# Editing a minibinder against a colicin-like immunity protein

The target is the self-protective colicin-like immunity protein from Amycolatopsis, or possibly one domain of it.

Target sequence: MAPGLAEQVELIRRLVAGDLGPEEFAGRWLAARRRALEAGERVPLPLERLLDEVFFAVEDYVPQPELRDPGELSGPQLVERVRAVAGRVEEYVRHVSPGGDRGGAEAPSA

Starting binder sequence: MNIIELAKEAVKAMKAILEYLKKQGIDGDSKREIKKALYESYLEIKEEIEKMSNGKEKRKAKRKARKIFRKFFKEFNEVLQ

In silico complex, binder last:
Amino acid sequence: MAPGLAEQVELIRRLVAGDLGPEEFAGRWLAARRRALEAGERVPLPLERLLDEVFFAVEDYVPQPELRDPGELSGPQLVERVRAVAGRVEEYVRHVSPGGDRGGAEAPSA
Amino acid sequence: MNIIELAKEAVKAMKAILEYLKKQGIDGDSKREIKKALYESYLEIKEEIEKMSNGKEKRKAKRKARKIFRKFFKEFNEVLQ
């Protein structure tokens, strides 16, 4: 898995696990996505669709309640939206990338 | 032309490019490059919106630009599989 893609997936895992707050997630995830794009990383098209859903959830997220318009997300709502996608991301990574996950920092399959 | 009209014109232009490339038979690398251009156009529009001084109008413009681009991102992903 390419480094920027791997970082995007890892950040999703941390958010869902409660190991990373939504405001820190939003900043770091967008930075990881921009780095992946600028590096020209290839993202498999099915996974890219799922990451677009995360992207627009992050774009809808407004941490300050006084600045949030109707339809924008609180931190807990962002987590809920990302969790809804995260299962599909994990299923894709597990099923279609076991050979592609052999490099880098990914855990070995067992 | 205001920022929202610029966003609409950008999407219209990219939609025309998409239709042309469908006729030419695009490959996965071409799909990725078009997607990158769409993403960067969205970010450029957001940067222009961030320059606005009126906070209420800025947030409204962000919401409108986001809706315009989200709709086209979805269409792009579904048509060009």
């Amino acid at each position: 898995m390419a480094p920027g893609l791997a970082e995007q997936v890892e950040l999703i895992r941390r958010l869902v696990a409660g190991d990373l707050g939504p405001e820190e997630f939003a900043g770091r995830w967008l930075a990881a996505r921009r780095r992946a794009l600028e590096a020209g990383e290839r993202v498999p098209l099915p996974l890219e669709r799922l990451l677009d859903e995360v992207f627009f959830a992050v774009e809808d997220y407004v941490p300050q309640p006084e600045l949030r318009d109707p339809g924008e997300l609180s931190g807990p709502q962002l987590v809920e939206r990302v969790r809804a996608v995260a299962g599909r991301v994990e299923e894709y990574v597990r099923h279609v990338s076991p050979g592609g996950d052999r490099g880098g920092a990914e855990a070995p399959s067992a | 032309m205001n920022i929202i009209e610029l966003a609409k014109e950008a999407v219209k232009a990219m939609k025309a490019i998409l239709e042309y490339l469908k006729k030419q038979g695009i490959d996965g690398d071409s799909k990725r490059e078009i997607k990158k251009a769409l993403y960067e156009s969205y970010l450029e529009i957001k940067e222009e919106i961030e320059k606005m001084s009126n906070g209420k109008e800025k947030r409204k413009a962000k919401r409108k630009a986001r809706k315009i681009f989200r709709k086209f991102f979805k269409e792009f992903n579904e048509v060009l599989q």

All structures and outcomes below are computed, and none comes from a binding experiment.

## Trial 1

R66E underperforms the starting design in silico by a wide margin. Arg66, on the binder's third helix, lies against target Phe56, Glu59 and Asp60, hydrogen-bonds to the Glu59 backbone, and forms salt bridges with Asp60 and Glu72. With glutamate there, no reliable binding pose is predicted. The likely cause is that a negative charge now faces an acidic patch. The starting design remains the template, the design on which the next edit is made.

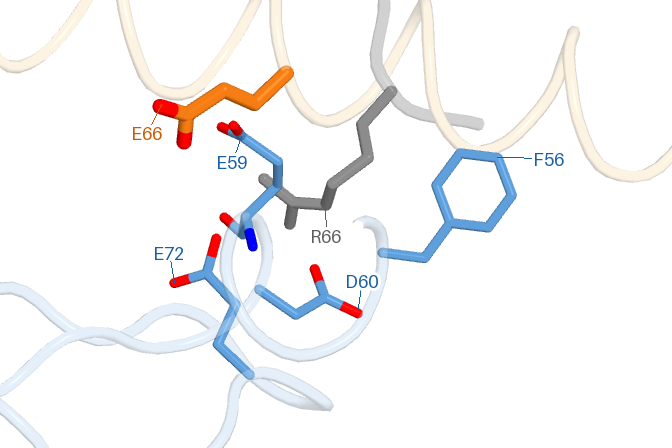
R66E with target Phe56, Glu59, Asp60 and Glu72, showing the old side chain in gray, the new one in orange and target residues in blue. Dashes in these pictures mark polar contacts in a single prediction; the description keeps to bonds found in a majority of the models.

## Trial 2

F69M performs about level with the template in silico. Either side chain at this third-helix position only grazes target Phe56, which may be why the swap matters little. Binder Tyr39 and Lys46 lose their packing against target Arg33 and Glu59 respectively, at no evident cost. Phe69 stays.

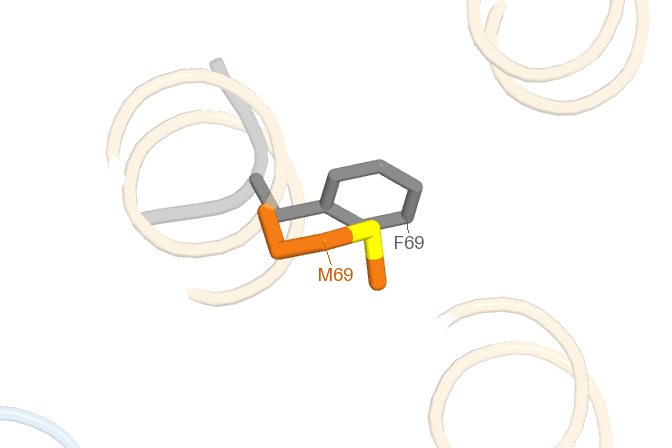
F69M, with no target residue near enough to draw.

## Trial 3

N77Y outperforms the template in silico. Asn77, near the end of the binder's third helix, offers just a hydrogen bond to target Asp52. Tyrosine also makes that bond and adds packing against target Arg49 and Asp52. An aromatic ring can rest on the hydrocarbon portions of charged side chains while its hydroxyl stays free to bond, which plausibly explains the gain. The edit joins the template.

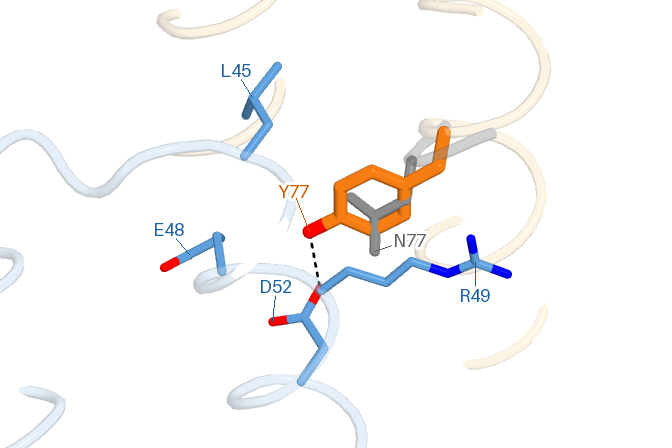
N77Y with target Leu45, Glu48, Arg49 and Asp52.

## Trial 4

With R32H, the design outperforms the template in silico. Arg32, on the binder's second helix, rests against Arg42 in a target loop, bringing like charges together. Histidine is shorter and mostly neutral, so it probably relieves that repulsion. It still touches Arg42, and both it and binder Lys31 now pack against target Leu45. His32 is carried forward.

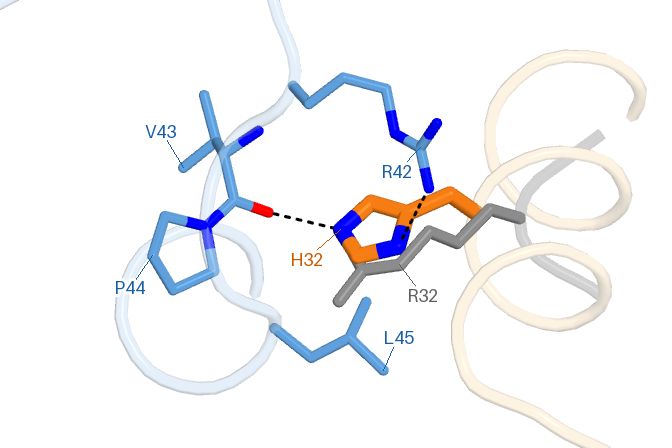
R32H with target Arg42, Val43, Pro44 and Leu45.

## Trial 5

K15F/L43W/R70K strongly outperforms the template in silico. On the binder's second helix, Leu43 only brushes target Arg34, whereas the broad ring of Trp43 packs against both Arg34 and Phe55. On the third helix, Lys70 preserves the arginine's contact with target Phe56 and salt bridge to Asp60. Position 15, on the first helix, has no stable target contact before or after.

Nearby, binder Tyr39 gains hydrogen bonds to target Arg33 and Asp52, and binder Arg63 gains a salt bridge to target Glu72. Binder Lys35 moves away from the like-charged target Arg33 but loses its salt bridge to Glu48, and binder His32 leaves target Leu45. The tryptophan is a tempting explanation, but none of these edits is tested alone. All three enter the template.

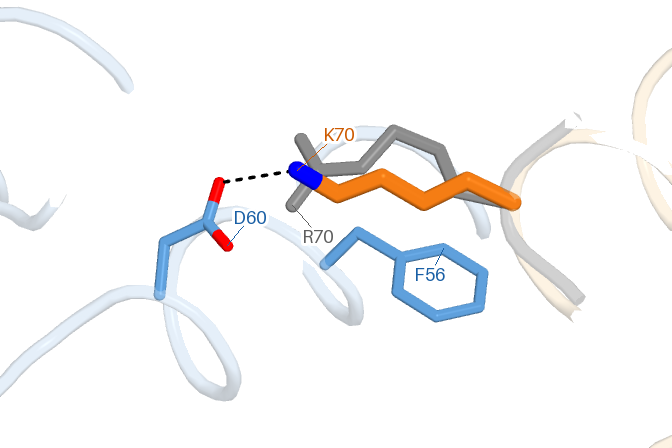
R70K with target Phe56 and Asp60.

## Trial 6

I34L underperforms the template in silico. Neither isoleucine nor leucine at this second-helix position holds a contact with the target, so the interface does not explain the drop. The different branching might disturb the binder's own packing. Ile34 is retained.

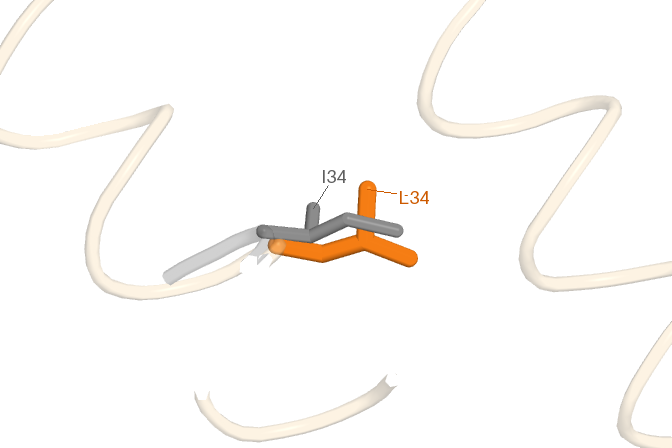
I34L, with no target residue close enough to show.

## Trial 7

The combination H32R/K35S/R66L underperforms heavily in silico. Binder Arg32 hydrogen-bonds to the backbone of target Val43 but again puts a positive charge beside Arg42. Ser35, on the second helix, gives up the lysine's packing against target Glu48 and salt bridge to Asp52. Leu66 still touches target Glu59 and Asp60, but loses the arginine's salt bridges, backbone hydrogen bond and contact with Phe56.

The edits at 32 and 66 echo trials 4 and 1, suggesting that poorer charge matching contributes, though the loss cannot be divided among the three. None is kept.

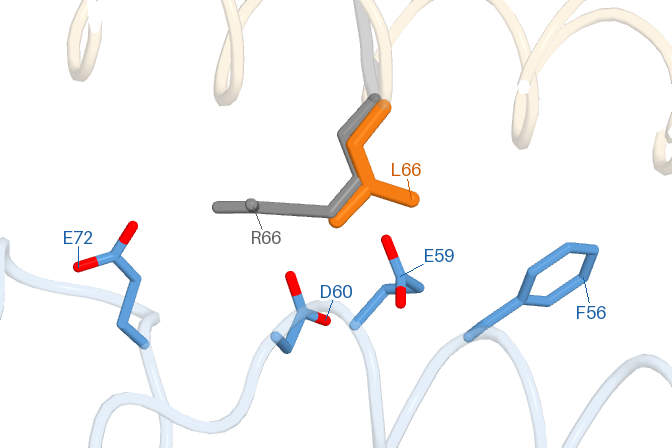
R66L with target Phe56, Glu59, Asp60 and Glu72.

## Trial 8

F73W underperforms the template in silico, and the gap is large. Phe73, on the binder's third helix, sits against target Asp52 and Phe56. Tryptophan keeps those contacts and even hydrogen-bonds to Asp52. On the second helix, binder Tyr39 gains packing against target Asp52, but Lys36, Tyr42 and Lys46 lose theirs against target Leu37, Phe56 and Glu59 respectively. The larger ring may shift how the neighboring helix sits, costing more than a hydrogen bond repays. Phe73 stays.

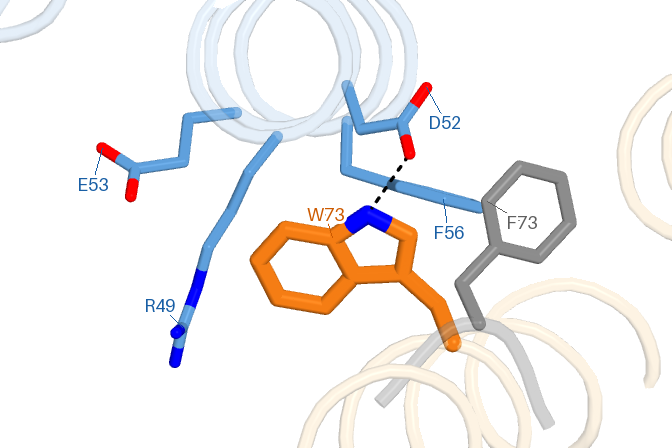
F73W with target Arg49, Asp52, Glu53 and Phe56.

## Trial 9

In silico, A16E/G28E/Y42I badly underperforms the template. Tyr42, on the binder's second helix, spans target Phe55, Phe56 and Glu59 and hydrogen-bonds to Glu59. Isoleucine reaches only Phe55. Binder position 16 has no lasting target contact in either form, and the new Glu28 only skims target Leu45.

Binder Glu33 and Lys35 gain salt bridges to target Arg42 and Glu48 respectively, but Lys35 also approaches target Arg33, and binder Lys36 slips off target Leu37. Position 42 shows the clearest damage, although this trial does not isolate it. The template is unchanged.

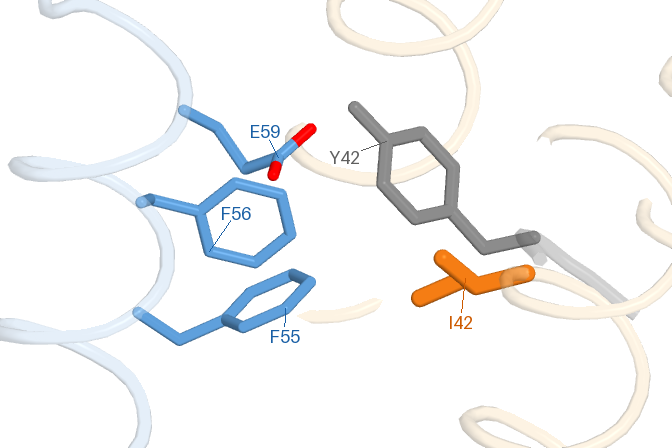
Y42I with target Phe55, Phe56 and Glu59.

## Trial 10

K36A/Y42I/K62R underperforms the template by a wide margin in silico. Binder Ile42 again touches only target Phe55. Shortening Lys36 to alanine removes the hydrocarbon stem that lies against target Leu37, while position 62, on the binder's third helix, makes no consistent contact as lysine or arginine. Sharing Y42I with trial 9 makes that edit a suspect, but the others could contribute. All three are dropped.

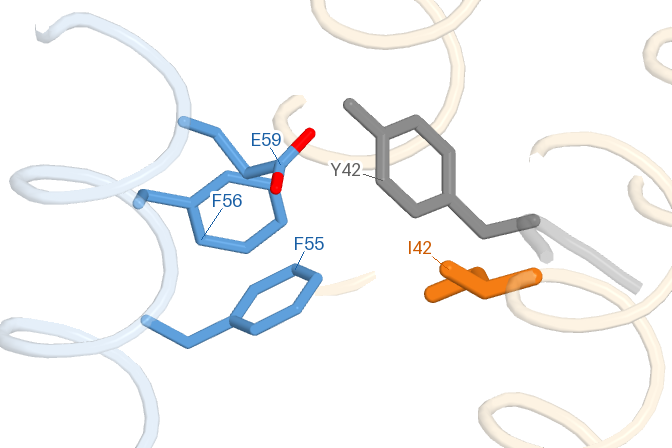
Y42I beside Phe55, Phe56 and Glu59 of the target.

## Trial 11

With F76I, the design underperforms in silico. Phe76, on the binder's third helix, only lightly touches target Leu45, and isoleucine loses that contact, while binder His32 picks up packing against target Gly40. Such small changes do not clearly account for the result. The ring may help support the binder's fold, and isoleucine is less favorable in a helix. Phe76 remains.

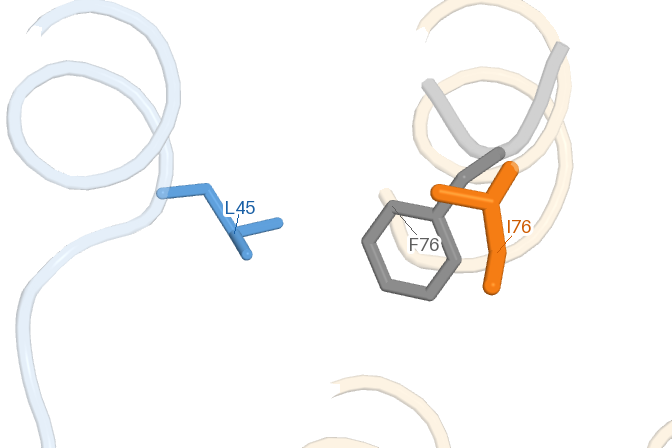
F76I with target Leu45.

## Trial 12

E47K comes out roughly even with the template in silico. Glu47, on the binder's second helix, barely reaches target Arg34, and lysine makes no regular contact. Binder Asp29 also stops packing against target Arg42. In contrast to position 66, this site seems too peripheral for a charge reversal to matter much. The template keeps Glu47.

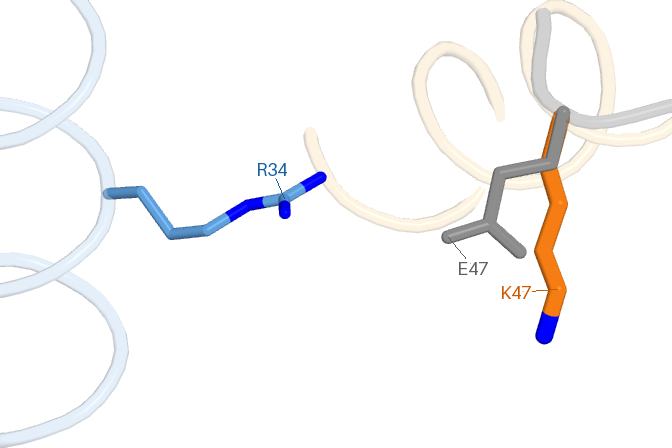
E47K with target Arg34.

## Trial 13

Y42I on its own greatly underperforms the template in silico. The binder keeps its contact with target Phe55 but loses the tyrosine's packing against Phe56 and Glu59, along with the hydrogen bond to Glu59. Elsewhere, binder Tyr77 leaves target Leu45, and binder Lys35 pairs with target Glu48 while drawing close to Arg33.

This edit is therefore enough to produce a loss as broad as those in trials 9 and 10, without showing that its companions were harmless. Being hydrophobic appears insufficient here, since isoleucine lacks both the ring's reach and its hydroxyl. Tyr42 stays.

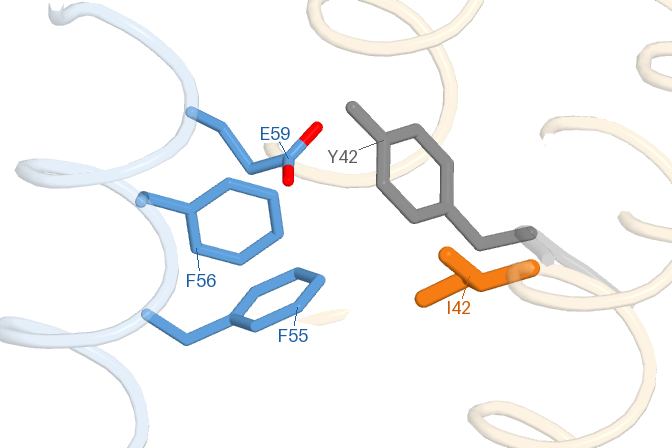
Y42I shown against target Phe55, Phe56 and Glu59.

## Trial 14

E33A/K35H/R59M underperforms the template in silico. Binder position 33 has no persistent target contact either way. His35 packs against target Glu48 and Asp52, but replaces the lysine's salt bridge to Asp52 with a hydrogen bond. On the third helix, Met59 only grazes target Leu67, where arginine packed against it.

Binder His32 and Lys36 gain hydrogen bonds to the backbones of target Val43 and Leu37 respectively, evidently without compensating. Losing positive charge opposite an acidic surface may contribute, but the edits are not separated. They are not adopted.

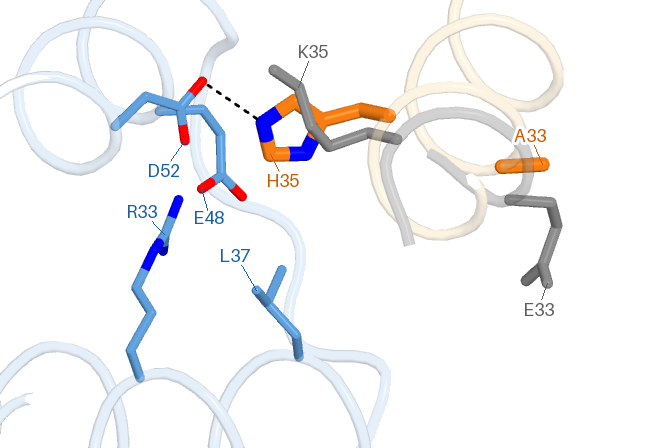
K35H and E33A with target Arg33, Leu37, Glu48 and Asp52.

## Trial 15

R59E/R63Q/F76I severely underperforms in silico. Arg63, on the binder's third helix, forms salt bridges with Asp69 and Glu72 in a target loop, and glutamine offers only hydrogen bonds in their place. Binder Glu59 still packs against target Leu67 but brings negative charge toward this acidic region. Binder Ile76 again loses the light touch on target Leu45, and binder Tyr42 and Arg66 both come off target Phe56.

The drop exceeds that of F76I alone, suggesting that one or both arginine edits add to the cost. The template stands.

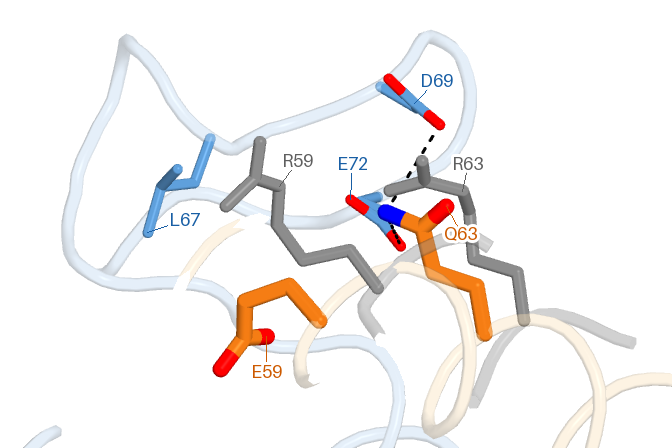
R63Q and R59E with target Leu67, Asp69 and Glu72.

## Trial 16

R63L/F69Y/Y77K underperforms the template in silico by a large margin. Binder Leu63 cannot form salt bridges and hardly reaches target Asp69 and Glu72. Binder Tyr69 loses the phenylalanine's faint contact with target Phe56. In the template, Tyr77 packs against target Leu45 and Arg49 and hydrogen-bonds to Asp52 and the Arg49 backbone, whereas Lys77 merely brushes Asp52 and Glu53.

Binder Tyr42 and Arg66 again lose target Phe56. Both ends of the third helix's contact surface seem weakened, though no single edit can be blamed. None is carried forward.

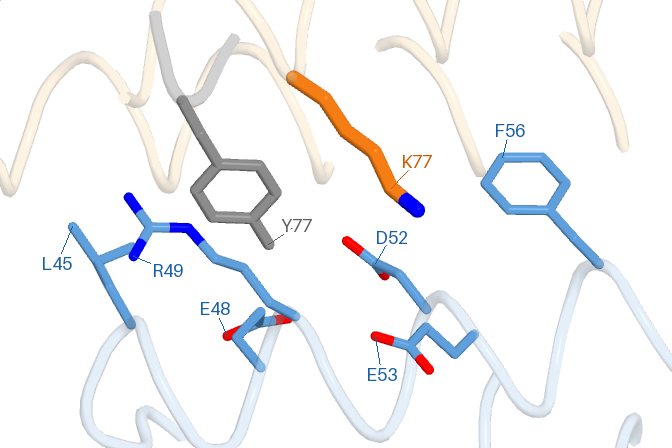
Y77K with target Leu45, Glu48, Arg49, Asp52, Glu53 and Phe56.

## Trial 17

Y39M underperforms the template in silico. Tyr39, on the binder's second helix, packs against target Arg33, Leu37 and Phe55 and hydrogen-bonds to Arg33 and Asp52. Methionine keeps the hydrophobic contacts with Leu37 and Phe55 but loses the rest, and binder Lys35 ends up near the like-charged target Arg33. New contacts from binder His32 to target Val43 and Leu45 do not make up the difference. The site appears to favor a side chain with both a nonpolar body and a polar tip, and Tyr39 stays.

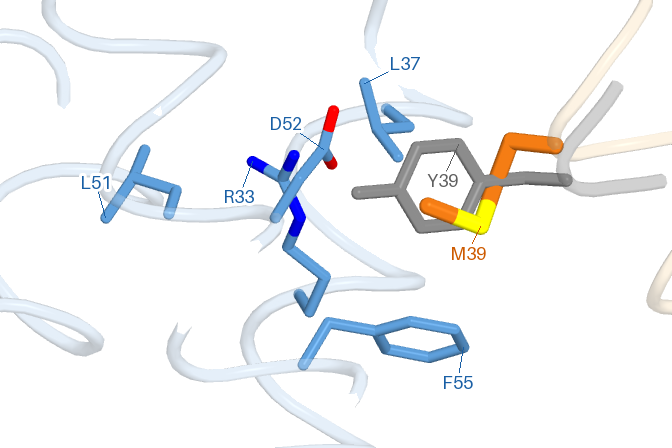
Y39M with target Arg33, Leu37, Leu51, Asp52 and Phe55.

## What the predictions favor

The best design is the template from trial 5, carrying K15F/R32H/L43W/R70K/N77Y. It far outperforms the starting design in silico, and its interface is predicted with confidence.

Final binder sequence: MNIIELAKEAVKAMFAILEYLKKQGIDGDSKHEIKKALYESYWEIKEEIEKMSNGKEKRKAKRKARKIFKKFFKEFYEVLQ

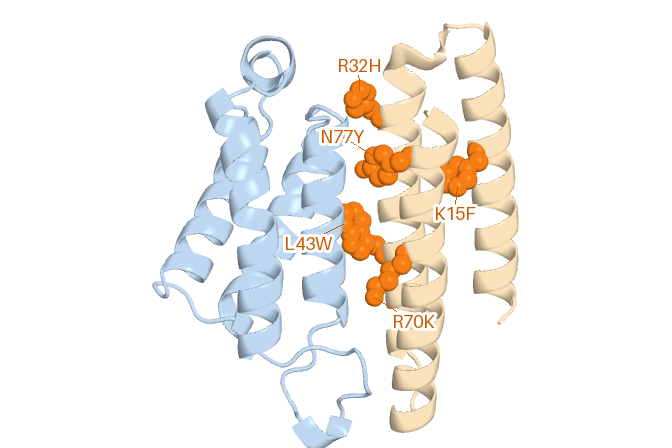
The final complex, with the target in pale blue, the binder in pale orange and side chains that differ from the start as orange spheres.

The predictions favor aromatic side chains over and around target Phe55 and Phe56. Tyrosines at binder positions 39, 42 and 77 combine packing with hydrogen bonds to the surrounding charged residues. Phenylalanine suits position 73 better than the bulkier tryptophan. Trp43 covers target Arg34 and Phe55, though its benefit is seen only alongside other edits.

The target's acidic residues appear to want long, positive partners: binder Arg66 for Asp60 and Glu72, Lys70 for Asp60, Arg63 for Asp69 and Glu72, Lys46 for Glu59, and Lys35 for Asp52. The evidence is most direct for Arg66. Beside target Arg42 the preference reverses, with binder Asp29 forming a salt bridge and histidine favored over arginine at 32.

The changes to avoid are negative charge at binder position 66, positive charge next to target Arg42, nonpolar replacements for Tyr39 or Tyr42, and extra bulk at 73. Peripheral positions 47 and 69 tolerate the single edits tried, but Ile34 and Phe76 are worth keeping even though they make little or no contact with the target.